Fitting a minibinder to a CheY-like receiver domain

This site poses a problem of mixed chemistry: oily side chains lie among charged and polar ones, so a binder must cover the former without stranding the latter away from water. The target is a CheY or CheY-like receiver domain from Flavobacteriaceae, and the binder is a helical protein of 64 residues. Every structure and binding effect described here is a computational prediction, not a measurement.

Target sequence: MTETTICIIDDDKIYQSLTKKMLLRFHENSNILQFMNGKEALEYFRSKIYQNEHLPRIVLLDINMPVMDGWEFLGKLEELETDFKSIKIHIVSSSIAIADMEKAKGNHNIASYITKPIRLDIIKNLFS

Starting binder: MKKILPFDEEEQKALKRALKGSLKGGKISKRTKEIYEFLKDFSDSLSKELKELAEKFKKFIKKQ

Computed backbone of the complex, before any changes:
Amino acid sequence: MTETTICIIDDDKIYQSLTKKMLLRFHENSNILQFMNGKEALEYFRSKIYQNEHLPRIVLLDINMPVMDGWEFLGKLEELETDFKSIKIHIVSSSIAIADMEKAKGNHNIASYITKPIRLDIIKNLFS
Amino acid sequence: MKKILPFDEEEQKALKRALKGSLKGGKISKRTKEIYEFLKDFSDSLSKELKELAEKFKKFIKKQ
């Protein structure tokens, strides 16, 4: 099986570390790419799209981040490429606000809305 | 197959600081509770010290 890139976009250093370890426990050959805010992540995706290079297969995207939050990141990413059939974007957030959940439901590019903490069974089945 | 992925020194230090801070302050932040719930899935991978700290935190939560 070729390596798969999983991208974690979250400003919480502890959550970044925990999520990476959980991912590697079940997907040990995956390439884990990590960004502490939406702007750094967007610059990476913009470069890959411009160069017509492979994008991460899975994105775990936090909403509440400094510099560029998760909704702003997603909106700008969609401006670069409106059809992300090869990318599964999962919102992973502490927010239980109905507005955030409804916004995710209305977006065809969002595979799911996951309330923190992300559970082991979700991590295990990310590629299902 | 499950593999044991040990936490490095920096990770252990950060985790201990987060859990100890809540125990000393007597208040549990949403973030700290999320971290604790996350750690429950790593119970076999935790150092003895982290396991003991997580158990203290578990008892503290039950008293709240």

At the start, the binder's opening loop and first helix lie along the target helix bearing Ile14, Leu18 and Lys21. Its second helix runs from the target's Ser94 past Pro117 to Met22. Each variant is compared with the baseline, the best design so far.

The variant p.Leu5His/p.Glu11Val/p.Lys30Arg/p.Arg31His gives a predicted loss. It cannot be placed reliably on the target, so only the old contacts offer clues. Binder Glu11 hydrogen bonds to target Ser17 and forms a salt bridge with Lys21, and valine can do neither. Binder Arg31 pairs with target Asp12, which the shorter, mostly neutral histidine would struggle to do.

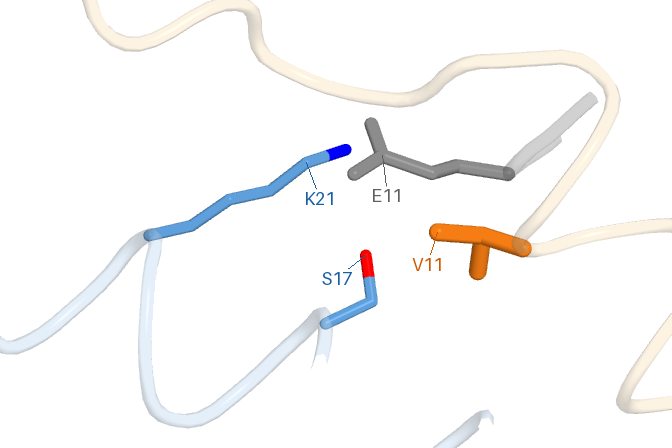
The p.Glu11Val site beside target Ser17 and Lys21, with the old side chain gray, the new one orange and target residues blue. Here and below, any dashes link polar atoms that lie close in one sampled model; the text follows the consensus of the predictions, so the two can differ.

With p.Phe7Gly/p.Glu34Asp/p.Phe42Asn, the predicted loss is large, and the binding geometry is again uncertain. In the baseline, both phenylalanines cover target Leu18 and Lys21, so glycine and asparagine probably leave oily surface exposed. Aspartate keeps the charge of binder Glu34 but may be too short for its hydrogen bond to target Ser94.

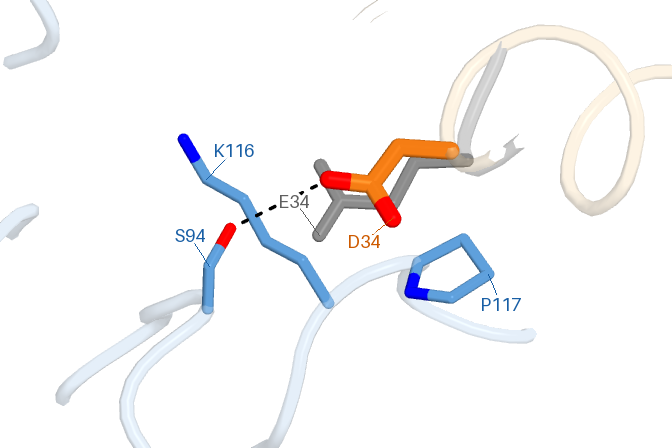
The p.Glu34Asp site with target Ser94, Lys116 and Pro117.

A predicted loss follows p.Leu15Asp/p.Glu37Leu/p.Phe38Gln, which yields no dependable complex. Binder Leu15 and Glu37 only graze the target, whereas Phe38 nestles among target Tyr15, Leu18, Thr19, Met22, Pro117 and Ile118. A polar amide in that largely hydrophobic patch is the likeliest culprit.

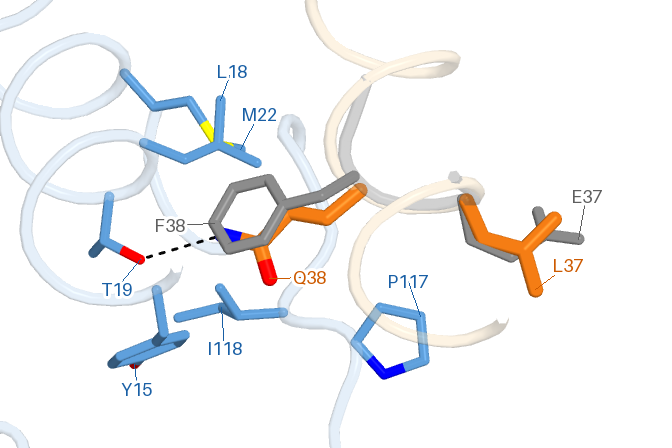
The p.Phe38Gln and p.Glu37Leu sites with target Tyr15, Leu18, Met22 and Pro117.

The pair p.Leu15Glu/p.Arg31His also brings a predicted loss. Its placement is unreliable, but it puts an acid near target Ile14 and removes the arginine that pairs with target Asp12. Either could be costly.

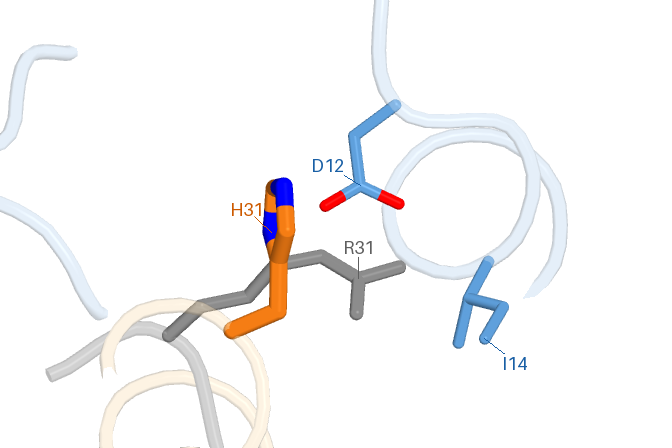
The p.Arg31His site with target Asp12 and Ile14.

Next, p.Ile4His/p.Leu5Glu/p.Phe38Met produces a predicted gain and becomes the baseline. In the binder's loop, His4 hydrogen bonds to target Arg25, where isoleucine had no steady contact, while Glu5 only brushes target Lys21. Met38 gives up target Thr19 and Ile118 but keeps the rest of the patch, suggesting that a flexible hydrophobic chain can stand in for the ring. Binder Glu37 gains a salt bridge to target Arg119, and binder Glu10 loses one to Lys13. No single replacement can be credited.

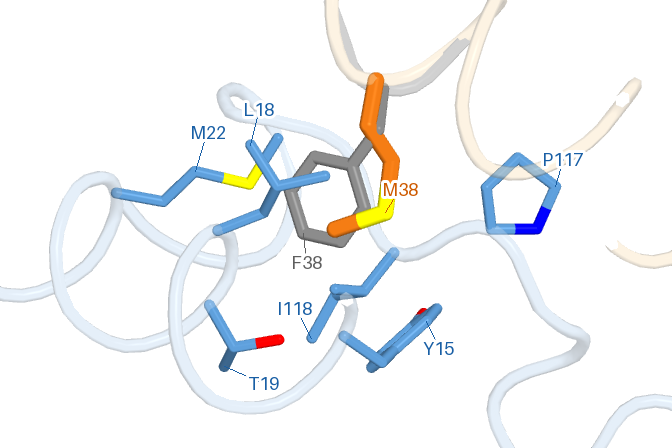
The p.Phe38Met site among target Tyr15, Leu18, Thr19, Met22, Pro117 and Ile118.

For p.Ile35Ala/p.Leu39Ile, the result is a predicted loss. Binder Ile35 rests against target Ile14, which alanine scarcely reaches. Ile39 meets target Leu18 more firmly and binder Arg31 picks up target Asp11, but these apparently do not offset the smaller side chain and the loss of the bridge to target Arg119.

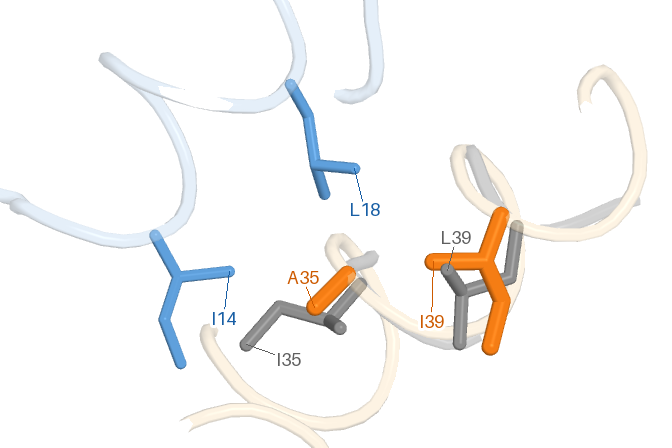
The p.Ile35Ala and p.Leu39Ile sites with target Ile14 and Leu18.

The variant p.Pro6Lys/p.Asp41Asn/p.Ser47Asp/p.Ala54Val delivers a large predicted gain and is carried forward. Lys6 restores a backbone hydrogen bond to target Lys21 that the starting design had, and binder Glu5 now pairs with target Arg25. Asn41 keeps a backbone hydrogen bond to Arg25 and still lies against target Leu120, but gives up Met22, the Leu120 backbone bond and a salt bridge to Arg119. Binder Met1 and Glu37 also lose contacts, and positions 47 and 54 have no steady ones. A better-seated loop may outweigh these losses.

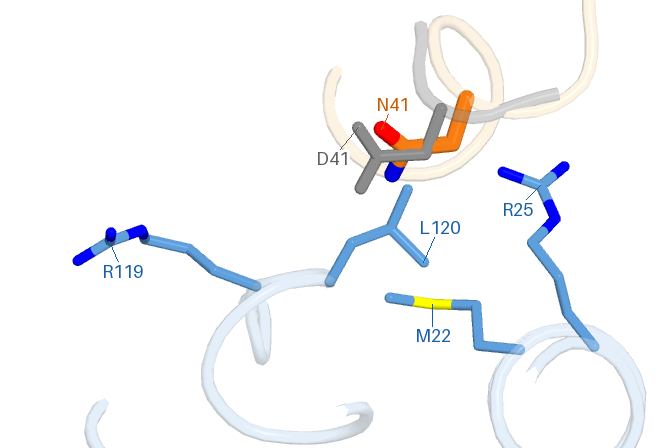
The p.Asp41Asn site with target Met22, Arg25, Arg119 and Leu120.

Making p.Glu5Gln/p.Lys30Asn/p.Ile35Val/p.Glu37Lys leads to a large predicted loss. Neutral Gln5 still touches target Arg25 but cannot form the salt bridge. Asn30 drops the hydrogen bond that the longer lysine makes to the backbone of target Ser94. Val35 and Lys37 keep their partners, target Ile14 and Pro117, so the missing polar links are the most visible explanation.

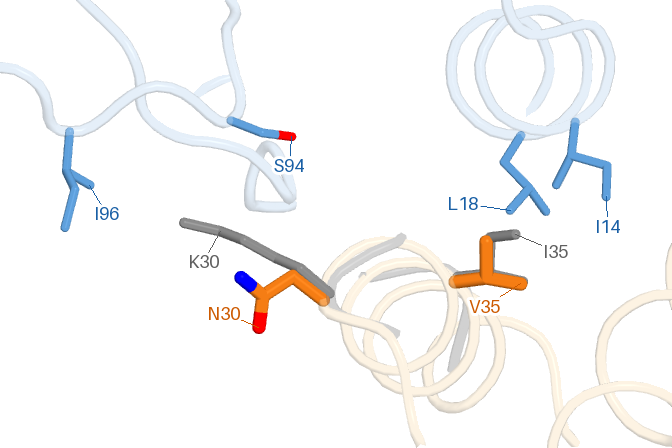
The p.Ile35Val and p.Lys30Asn sites with target Ile14, Leu18, Ser94 and Ile96.

The predicted loss from p.Lys30His/p.Phe42Tyr is large too. Histidine, like asparagine, lets go of target Ser94. Tyr42 adds hydrogen bonds to the backbone of target Lys21 and Met22 but loses contact with Leu18. Either end of the binder's second helix could be responsible, and new hydrogen bonds evidently do not guarantee improvement.

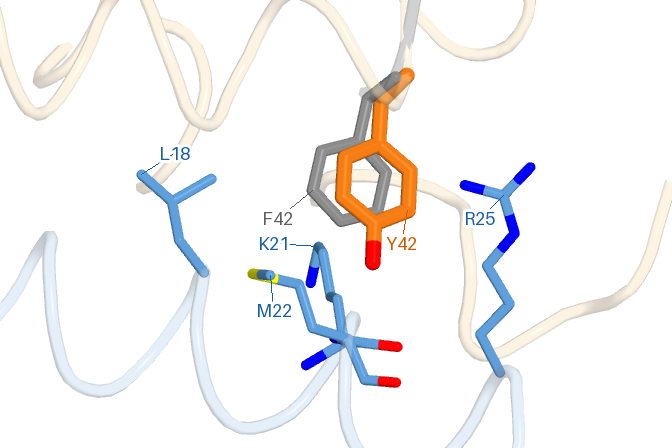
The p.Phe42Tyr site with target Leu18, Lys21, Met22 and Arg25.

With p.Lys20Arg/p.Ser43Tyr comes a predicted gain, and both replacements join the baseline. Neither position has a steady target contact before or after. Binder Phe42 now also leans on target Arg25, which hints at an indirect adjustment, but the contacts explain little.

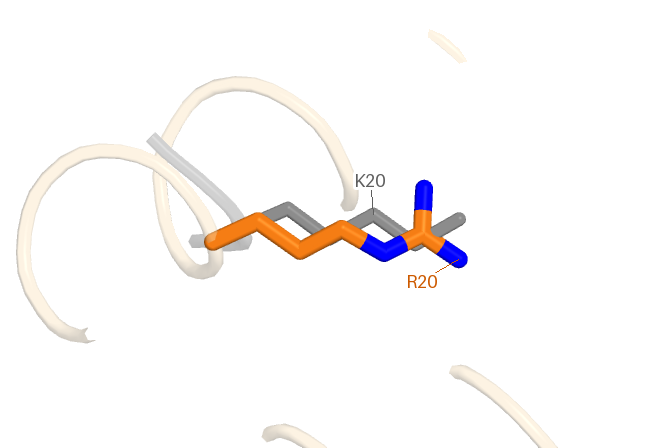
The p.Lys20Arg site, with no target residue close enough to be drawn.

The variant p.Lys33Leu/p.Leu39Val leaves predicted binding essentially unchanged and is not kept. Binder position 33 stays clear of the target. Val39 sits against target Leu18, which the binder's leucine only skims, so closer contact here brings no evident benefit.

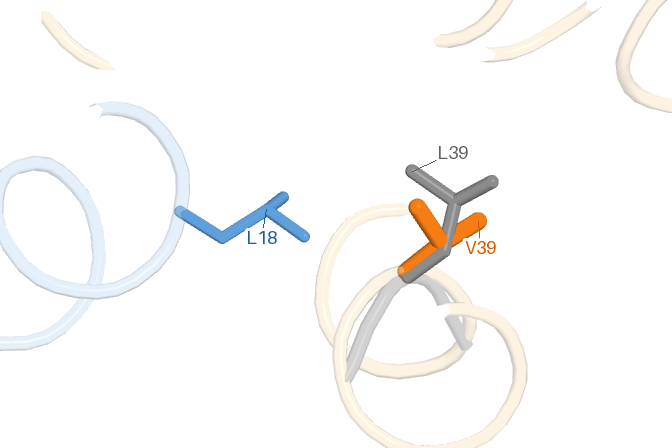
The p.Leu39Val site with target Leu18.

Then p.Ala18Leu/p.Leu19Phe/p.Lys48Pro gives a predicted gain and becomes the baseline. The binder's new Leu18 only grazes target Ile14, as alanine did, and Phe19 and Pro48 make no steady target contact. Binder Ile35 now reaches target Tyr15 as well. The replacements may adjust how the binder's helices sit together, though this is an inference.

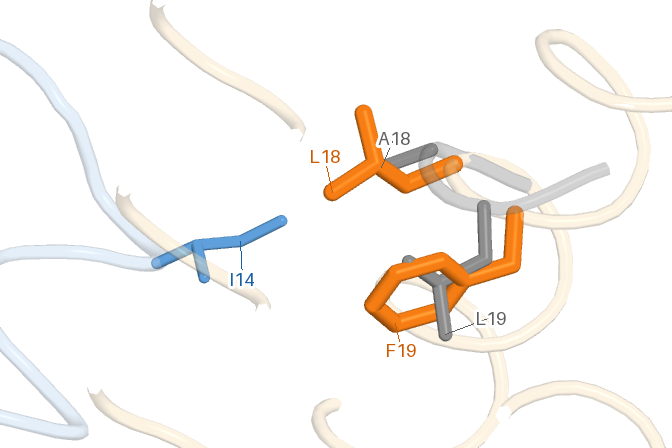
The p.Ala18Leu and p.Leu19Phe sites with target Ile14.

A large predicted loss accompanies p.His4Tyr/p.Glu5Asp/p.Leu39Gln. Binder His4 by now hydrogen bonds to the backbone of target Leu24, and tyrosine loses that bond while touching Leu24 and Glu28. Asp5 keeps the bridge to target Arg25. Gln39 presses a polar group against target Leu18, a plausible cost that new contacts from binder Lys2 and Ile35 do not seem to repay.

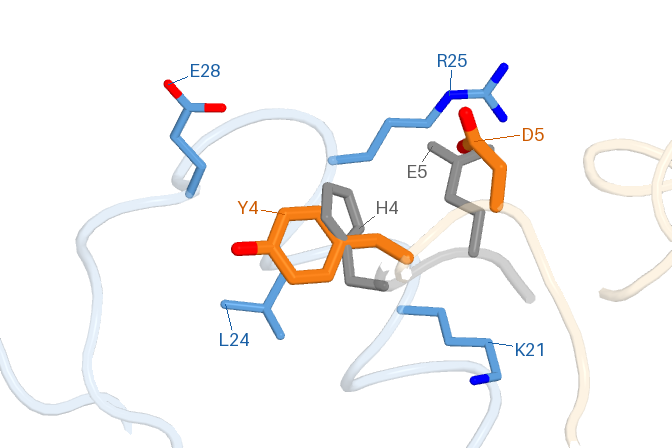
The p.His4Tyr and p.Glu5Asp sites with target Lys21, Leu24, Arg25 and Glu28.

Introducing p.Phe7Tyr/p.Glu34Tyr/p.Leu39Phe results in a large predicted loss. Tyr7 keeps the old contacts, but Tyr34 forfeits the glutamate's hydrogen bonds to target Tyr15 and Ser94. Phe39 meets target Leu18, as does binder Ile35, while binder Phe42 loses it. Binder Leu15 and Glu37 also lose contacts, suggesting that the added bulk disturbs the fit.

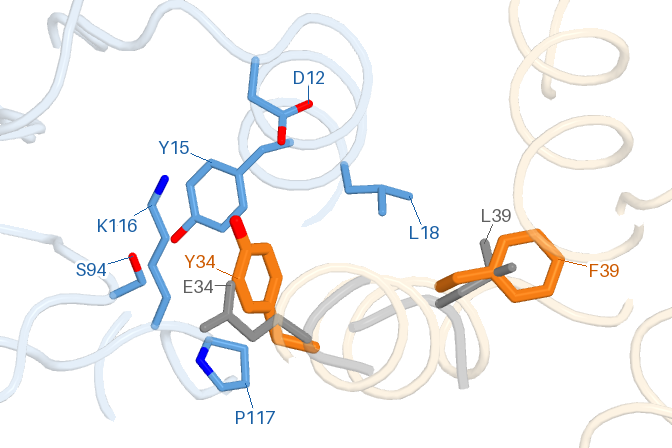
The p.Glu34Tyr and p.Leu39Phe sites with target Tyr15, Leu18, Ser94, Lys116 and Pro117.

For p.Glu11Gln/p.Ile35Tyr/p.Glu37Trp/p.Asn41Glu, the predicted loss is again large. Gln11 holds target Ser17 but loses the salt bridge to Lys21. Tyr35 reaches further, hydrogen bonding to target Asp12, yet neighboring Glu34 loses target Tyr15 and binder Ala14 loses Ile14, perhaps through crowding. Trp37 hardly meets target Pro117, and Glu41 keeps the asparagine's contacts.

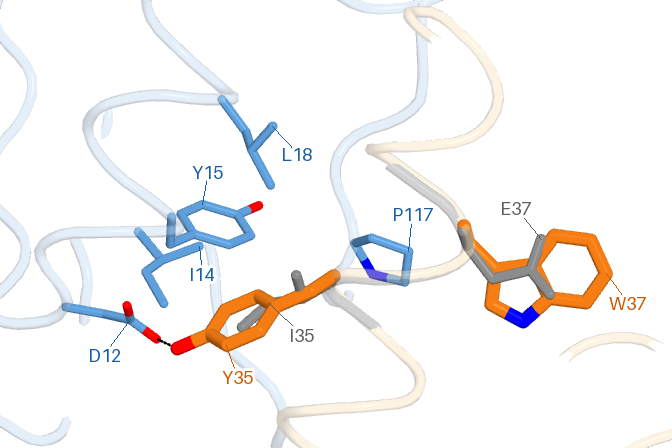
The p.Ile35Tyr and p.Glu37Trp sites with target Asp12, Ile14, Tyr15, Leu18 and Pro117.

The variant p.Leu18Phe/p.Asn41Val/p.Phe42Val incurs a large predicted loss. Binder Phe18 settles against target Ile14, but Val41 trades target Arg25 and Leu120 for Met22, and Val42 falls short of target Leu18. Although nearby residues gain packing, binder Glu5 loses its salt bridge and Glu34 its bond to target Tyr15. Adjacent valines, which favor helices poorly, may also unsettle the end of the second helix.

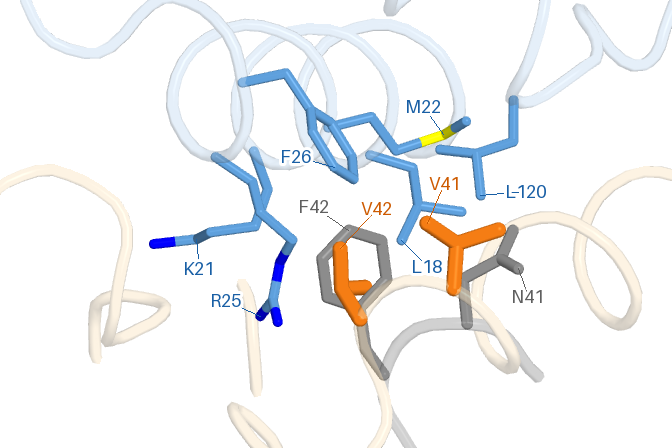
The p.Phe42Val and p.Asn41Val sites with target Leu18, Lys21, Met22, Arg25 and Leu120.

The best design is therefore the baseline set by p.Ala18Leu/p.Leu19Phe/p.Lys48Pro. It shows a large predicted gain over the start, with a confidently modelled interface.

Final binder: MKKHEKFDEEEQKALKRLFRGSLKGGKISKRTKEIYEMLKNFYDSLDPELKELVEKFKKFIKKQ

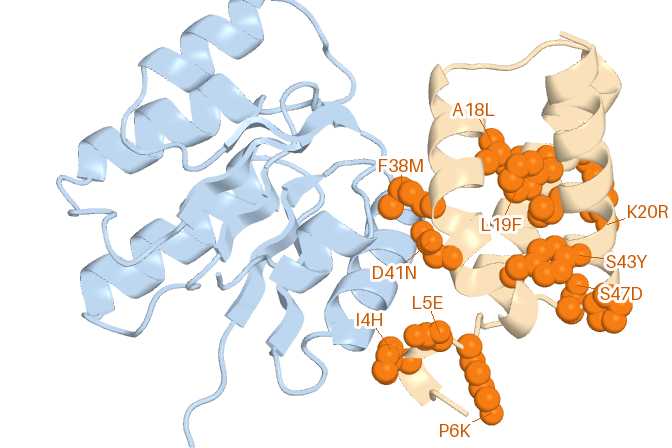
The final complex, with the target pale blue, the binder pale orange and side chains that differ from the start as orange spheres.

Because the replacements come in groups, the preference at any one position remains an inference. The predictions favor a hydrophobic center: binder Phe7 and Phe42 over target Leu18 and Lys21, Met38 among target Tyr15, Leu18, Met22 and Pro117, and a medium-sized aliphatic residue such as Ile35 against target Ile14.

Around it, they favor polar side chains with the right charge and reach. These are binder Glu5 for target Arg25, Glu11 for Ser17 and Lys21, Arg31 for Asp12, Lys30 for Ser94, and Glu34 for Tyr15 and Ser94. Binder His4, Lys6 and Asn41 add hydrogen bonds involving the backbone near the end of the target's helix. The predictions argue against neutralizing the paired charges, shrinking the hydrophobic anchors, putting polar groups at binder positions 38, 39 or 42, and crowding positions 34, 35 or 39 with aromatic rings.